# A nanobody against cytochrome-c oxidase

The target was cytochrome-c oxidase from Pseudomonadota, possibly a single domain of it. Every structure and outcome here was computed, and none was measured.

Target sequence: MTVSFLLKPNTVTSMSRNNTESPHLIKFLVVSTVSFFFGAIHGMLQVVPSIRTWLDSIGSPYGGPGHMIDPLAHAHINLIGGLVTLAMGTMYYLLPIISGKEIYSMRLINHSFWWTTIGVFYFYITQVVFGILEGNLLLQNDLQAMAQVHHYYGPIVASSGMIMATGFCIYLANVLLTLKTKP

Starting nanobody: QVQLQESGGGLVQAGGSLRLSCAASERDDDINLMGWFRQGPGKEREFAAAIGMLLGRTYYADSVKGRFTISRDNDKNTVYLQMNSLKPDDTAVYYCAADTISLGDRRGLPGYYDYWGQGTQVTVSS

The two are predicted to dock like this:
Amino acid sequence: MTVSFLLKPNTVTSMSRNNTESPHLIKFLVVSTVSFFFGAIHGMLQVVPSIRTWLDSIGSPYGGPGHMIDPLAHAHINLIGGLVTLAMGTMYYLLPIISGKEIYSMRLINHSFWWTTIGVFYFYITQVVFGILEGNLLLQNDLQAMAQVHHYYGPIVASSGMIMATGFCIYLANVLLTLKTKP
Amino acid sequence: QVQLQESGGGLVQAGGSLRLSCAASERDDDINLMGWFRQGPGKEREFAAAIGMLLGRTYYADSVKGRFTISRDNDKNTVYLQMNSLKPDDTAVYYCAADTISLGDRRGLPGYYDYWGQGTQVTVSS
């Protein structure tokens, strides 16, 4: 509490903050919060009547390029960007408290964060960009150009999925290695 | 490559206090564990204290519990060893050590630490 600081507190509060600070974990909370914010904006925009009509005309939510935007982009920014990053950060904080064991590697904390974060935003941008590009070509009846763009979609979206999966695997390895250590 | 620099050693009378510092290179966020070992005249290097860098959990050798306090300053990647109620038996070269993984119950074994400082002499006169 900062009020005791104004009354000339001793250094005990400062020493306690230094000993309990967790600088490697706050970024999980930030990305989760930012991802939920983008998810909320995306969810609101996709029901605005003009946007909804456009998404329906390009196949959303059942297929076509519209499916890339709603539900795929929307679901992943919320579920991976929002929930999974929160769960990872929370687990890294709680696991040593519950188990009495130190997290195996701070390097793996950072890697699990960056692989997952980069992967989900890469996935999100890919789905939105390709959904718009292929959707516009569909509405222009330029099916040959649409097919050419779609040829690149598969490998690009798969690479974003592999990046996310790498983050999940690094997280799993770090947790299992932590559980293997003795306090 | 992590570089460790100790400071704060010196001569002190029995019953006195010293504070050792160990600064790690600021560009290396990967340090998971930092600690202090000491080597007395004719003795092997022995564990004194360690601190986990994620949550700040502390560990002490039985010979120093209650007298030594390890702490950290995350803003500067620096750990401190506050040594109180010093005894002549505490006379040693004190080495800072660090590692990038959790060592578990091996944190007291010097052979498992990858990074070491040059050492600082602490002499406690009777």

Numbering is sequential along each chain, not by an antibody scheme.

In the starting model, CDR2 placed L54 among target L25, I103, M106 and I109, and L55 against target Y93 and P96. In CDR1, N32 hydrogen-bonded to the backbone of target I103 and Y104, and D30 formed a salt bridge with target R107. CDR3 lay along target E102, Y104 and K182. Each mutant was compared with the template, the best design so far, beginning with this one.

## Mutant 1

L33A in CDR1 with L55N in CDR2 was predicted to weaken binding sharply. Position 33 had no steady contact either way. N55 left target Y93 and P96 for E102, the pose shifted, and L54 and R57 each lost a hydrogen bond. Giving up a hydrophobic contact may have loosened CDR2 in this setting. Neither change was kept.

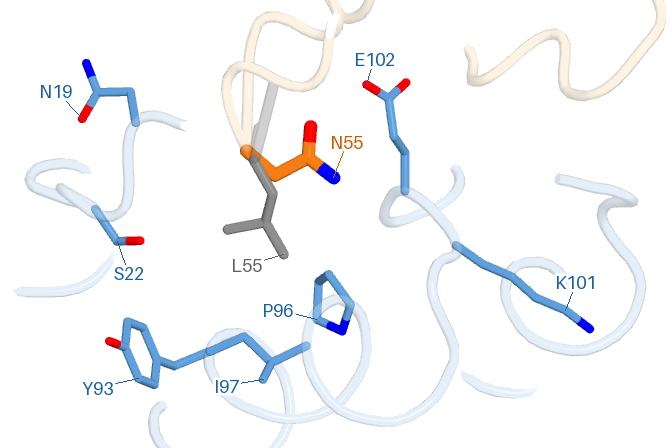
L55N near target Y93, P96 and E102, with the old side chain gray, the new one orange and target residues blue. Throughout, dashed lines are the polar contacts of just the one model drawn; some don't hold up in repeat predictions, and the text doesn't count them.

## Mutant 2

With D29L in CDR1 and G56H in CDR2, the modelled interaction got weaker. D29 had rested against target H24 and made a backbone hydrogen bond to it, whereas L29 only grazed target R107. H56 merely brushed target N19 and E21, apparently too little to compensate. The template stood.

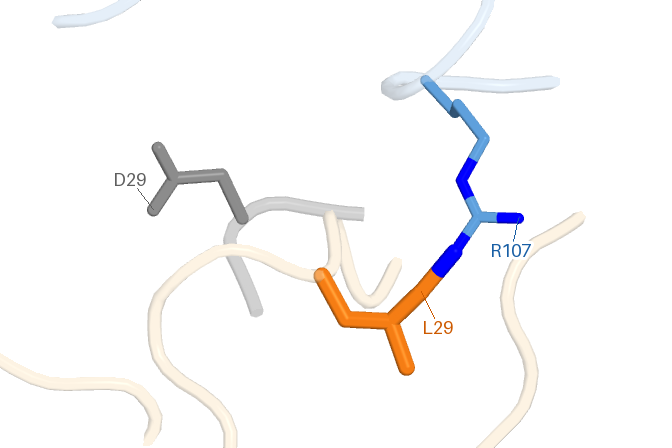
D29L near target R107, with the old binder laid onto the new pose.

## Mutant 3

The CDR2 pair G52S and L55N was predicted to be very damaging. Both new side chains hydrogen-bonded to target E102, but position 55 left target Y93 and P96, and L54 lost target S22, L25 and I109. The polar gains seemed a poor trade for that hydrophobic burial, and the pair was dropped.

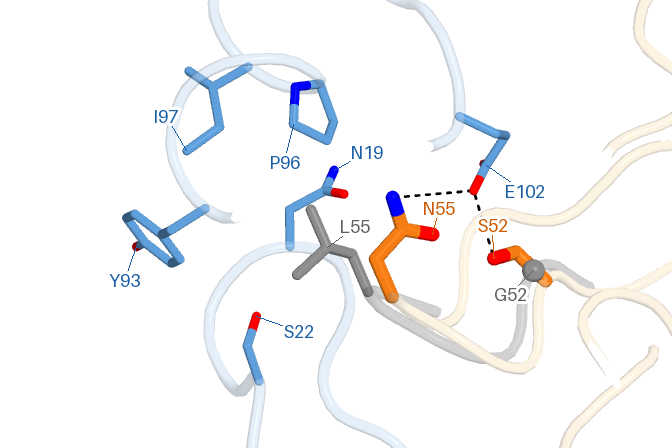
L55N and G52S near target Y93, P96 and E102.

## Mutant 4

L55N with L103P in CDR3 was expected to hurt. N55 exchanged the leucine's hold on target Y93 and P96 for glancing contacts, while position 103 had no steady partner before or after. N32 also lost its hydrogen bond to target Y104. The starting design remained the template.

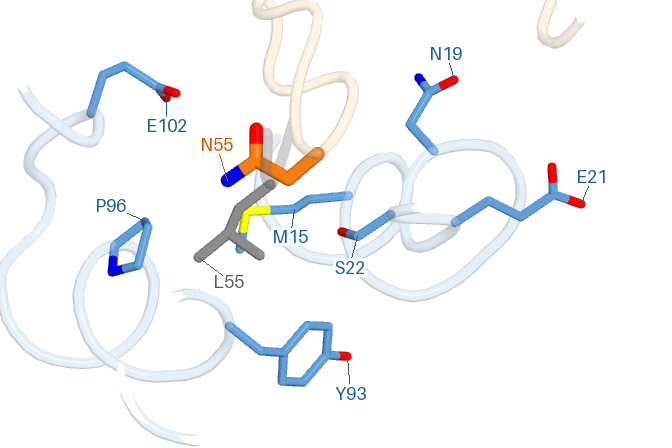
L55N near target S22, Y93, P96 and E102.

## Mutant 5

L54F in CDR2 and I101G in CDR3 were predicted to destabilize the complex severely. No reliable pose emerged, so the new contacts were unknown. Phenylalanine may have crowded the leucine's hydrophobic pocket, while glycine removed the side chain that had leaned on target Y104. Both were discarded.

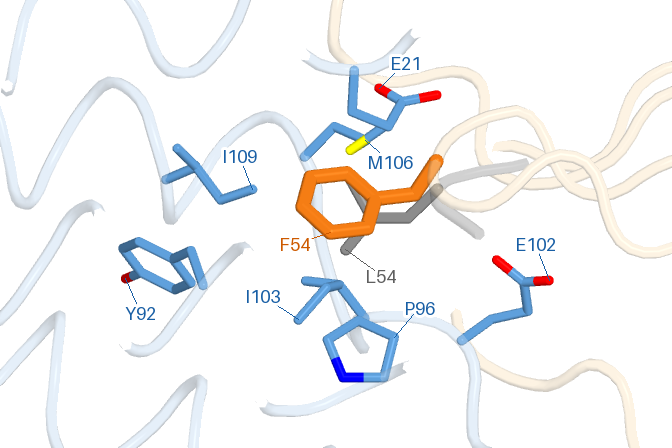
L54F near target I103, M106 and I109.

## Mutant 6

G52S in CDR2 with D99Y in CDR3 was predicted to strengthen binding. G52 had only skimmed target E102, but serine supplied a hydroxyl that hydrogen-bonded to it, and L55 gained contact with target I97. Position 99 had no steady contact in either form, though removing an acid may have suited the approach to E102. This became the template.

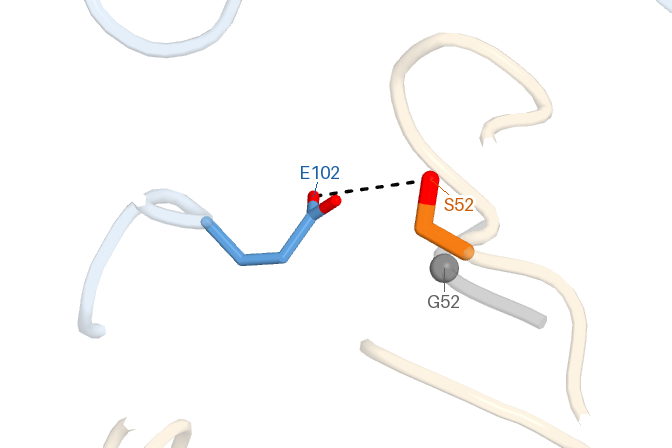
G52S beside target E102.

## Mutant 7

The modelled interaction got much weaker with L54F and the CDR3 change D105G. F54 stayed in the pocket and reached target Y92 and P96, but lost H24 and the backbone hydrogen bond to S22. G105 still bonded to the backbone of target K182, now also P183, without aspartate's side-chain contact. N32, S52 and Y59 lost contacts too, suggesting a disturbed fit. The template was unchanged.

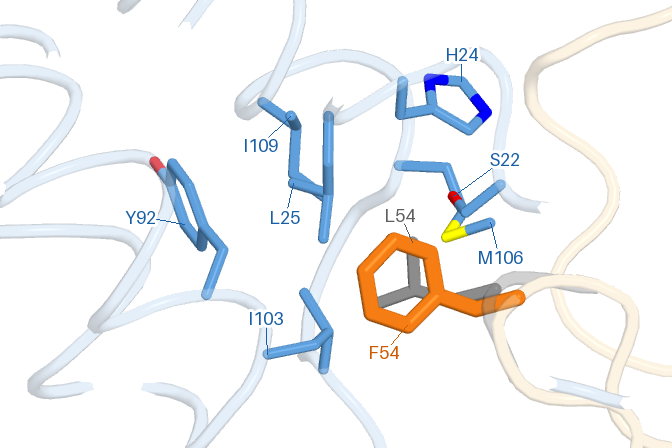
L54F among target S22, L25, Y92, I103 and M106.

## Mutant 8

L33A together with L103P was predicted to be advantageous. A33 and P103 only grazed target E102, where the leucines had offered little contact of their own. Elsewhere, Y99 hydrogen-bonded to E102 as S52 and Y59 lost their bonds to it, while D29 gained a bond to target N110 and N32 one to target M106. The benefit was probably indirect, through how the loops settled. Both changes were carried forward.

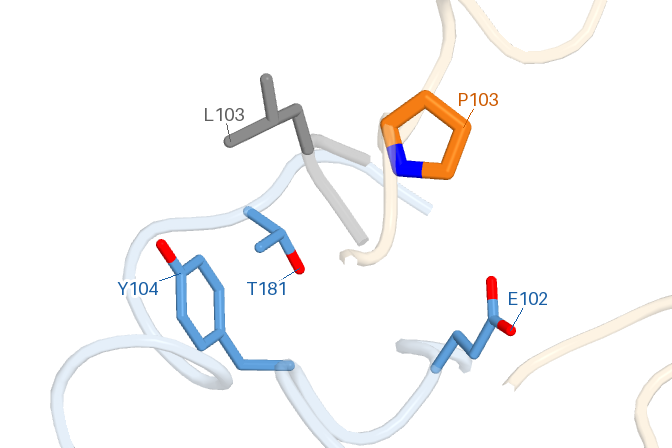
L103P near target E102, Y104 and T181.

## Mutant 9

T58I in CDR2 and Y99F in CDR3 were expected to hurt. Position 58 went from no steady contact to brushing target S14, M15 and S16. F99, lacking the hydroxyl, lost its hold on target E102, as did the hydrogen bond from S102. R57 and Y59 engaged E102 instead, but the result hinted that the tyrosine mattered. Neither was kept.

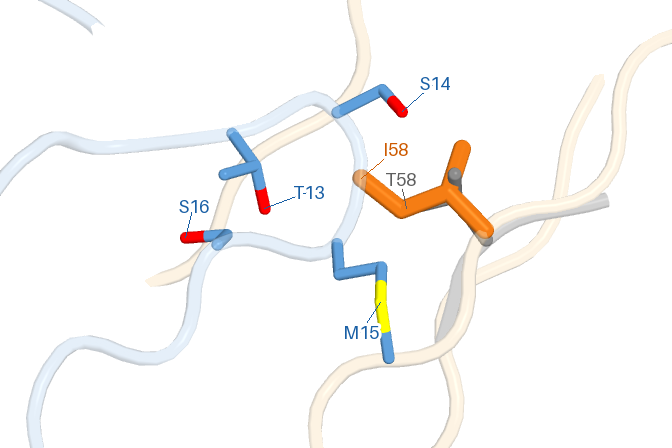
T58I near target S14, M15 and S16.

## Mutant 10

L54R with S102G in CDR3 was predicted to be highly damaging, and the complex could not be modelled with confidence. Arginine would bring a charge into a hydrophobic pocket, and glycine removed the hydroxyl that had bonded to target E102. Either could have been responsible. The template stayed.

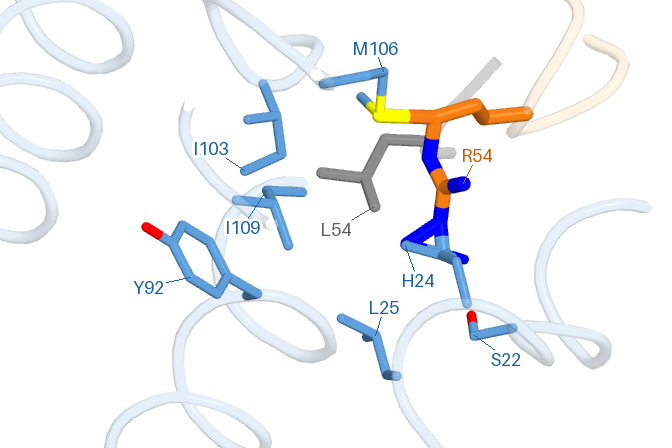
L54R near target L25, I103, M106 and I109.

## Mutant 11

Two CDR1 changes, D30Y and N32I, were predicted to weaken binding greatly. Again no trustworthy pose was found. D30 had lain against target R107, and N32 had hydrogen-bonded to the backbone of target I103, Y104 and M106, which an isoleucine side chain cannot do. The pair was set aside.

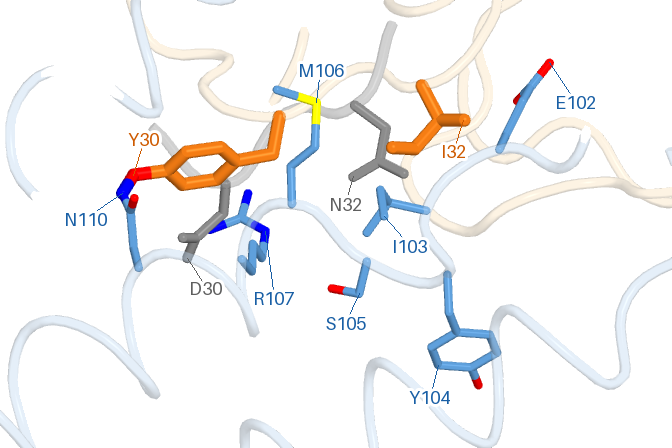
N32I and D30Y near target I103, Y104, M106 and R107.

## Mutant 12

A33V in CDR1 plus G56I in CDR2 was predicted to destabilize the complex. Valine grazed target E102 as alanine had, and I56 gained a contact with target R17 that glycine lacked. However, N32 lost its bonds to target Y104 and M106, and D29 its bond to N110. The branched side chains may have displaced the loops, and neither was retained.

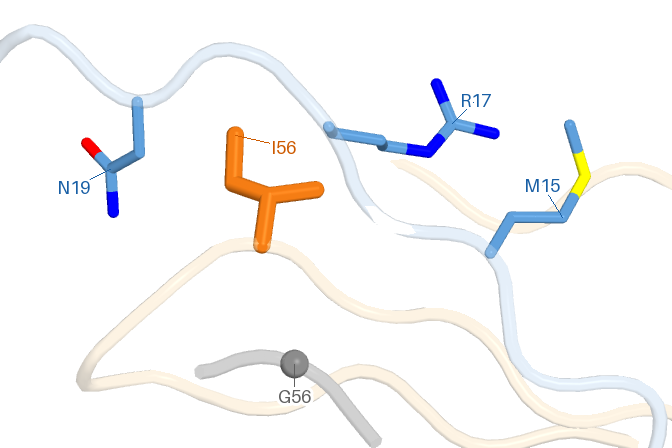
G56I near target M15, R17 and N19.

## Mutant 13

With I31W in CDR1 and D105L in CDR3, the modelled interaction got weaker. Tryptophan touched target M106 as lightly as isoleucine had. L105 still lay against target K182 but lost the backbone hydrogen bond, and put a nonpolar group beside the lysine. That may have outweighed new bonds from D30 to target R107 and N110. The template held.

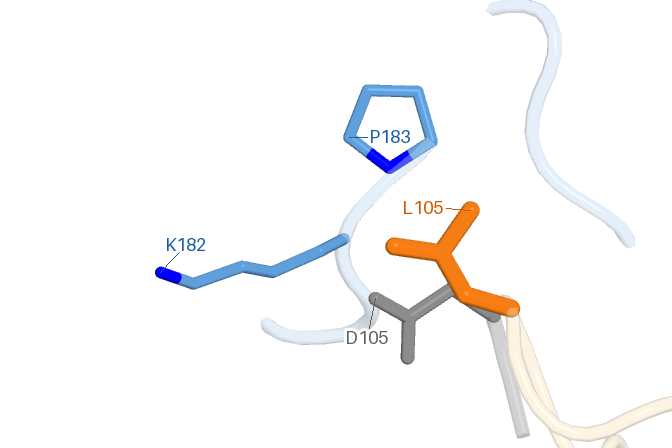
D105L beside target K182 and P183.

## Mutant 14

D29S in CDR1 with L54Y was expected to hurt considerably. S29 still hydrogen-bonded to target N110. Y54 added target H24, P96 and a bond to the backbone of Y92, but lost I109. Like phenylalanine, tyrosine perhaps fitted the pocket less well than leucine despite reaching further. Both were dropped.

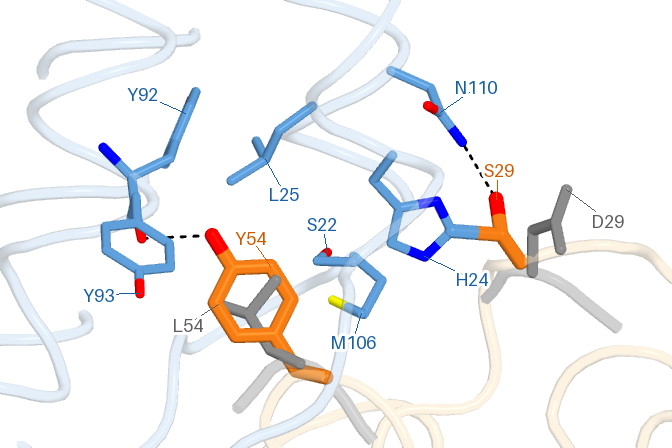
L54Y and D29S near target H24, L25, Y92 and N110.

## Mutant 15

L55N combined with G111E in CDR3 was predicted to stabilize the complex. N55 traded target Y93, P96 and I97 for light contacts around N19 to S22 and P96, and position 111 had no steady partner either way. D30 gained a salt bridge to target R107 and a hydrogen bond to N110, and N32 met target S105.

These contacts did not fully explain the gain. L55N had been in three losing mutants on the starting design, so its effect may have depended on the surrounding loops, or G111E may have been responsible. This became the template.

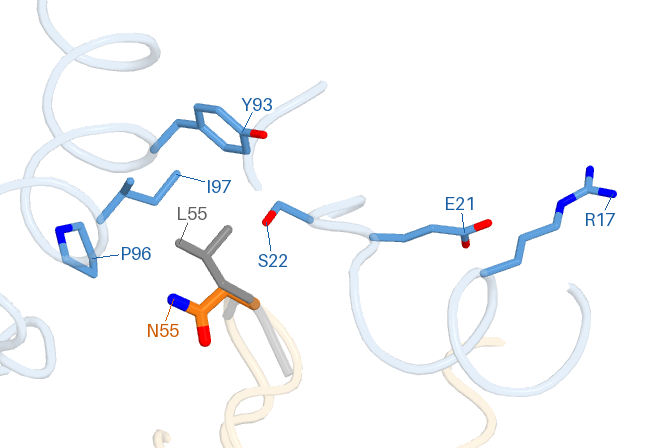
L55N near target E21, S22, Y93, P96 and I97.

## Mutant 16

N32D in CDR1 and L54D in CDR2 were predicted to weaken binding substantially. D32 lost the bonds to target I103 and Y104 and sat close to the like charge of E102. D54 hydrogen-bonded to target H24 but gave up L25 and I109. Both sites seemed ill suited to an acid, and neither change was adopted.

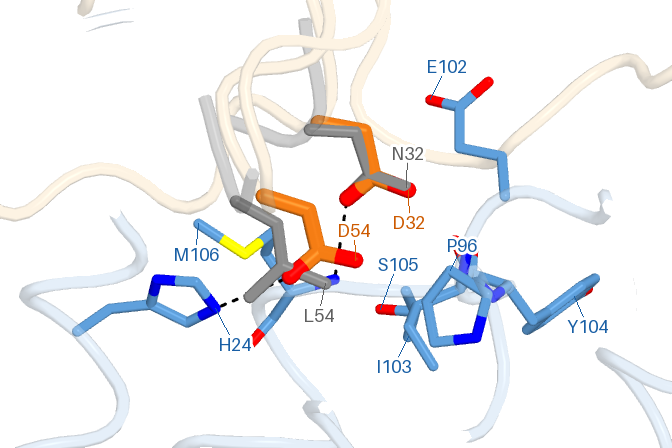
L54D and N32D near target H24, E102, I103 and M106.

## The final design

Mutant 15 was the best overall, carrying L33A, G52S, L55N, D99Y, L103P and G111E. It was predicted to bind far better than the start, with a confidently modelled interface.

Final sequence: QVQLQESGGGLVQAGGSLRLSCAASERDDDINAMGWFRQGPGKEREFAAAISMLNGRTYYADSVKGRFTISRDNDKNTVYLQMNSLKPDDTAVYYCAAYTISPGDRRGLPEYYDYWGQGTQVTVSS

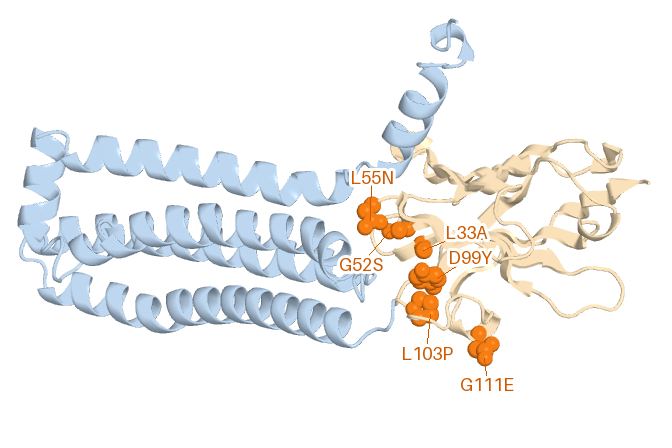
The final complex, with the target pale blue, the binder pale orange and side chains that differ from the start as orange spheres.

## What this target wants

Changes came in pairs, so single-position lessons remained inferences. The predictions favored a medium-sized aliphatic side chain, leucine, at binder position 54, among target L25, I103, M106 and I109. Every mutant with an aromatic or charged residue there fared much worse.

They also favored a neutral hydrogen-bond donor, N32, against the target backbone at I103, Y104 and M106. Target E102 was met by the hydroxyls of binder Y99 and S102 and the positive charge of binder R107. Acidic D30 suited target R107, while D29 held target N110 and D105 held target K182. Binder I101 and S102 covered target Y104, and framework R72 bonded to the target backbone at N18, N19 and E21.

Alanine at 33 and proline at 103 were favored together, and asparagine at 55 only in the later template alongside E111. The predictions argued against an acid at 32, bulky residues at 56, and stripping the side chains at 101, 102 or 105.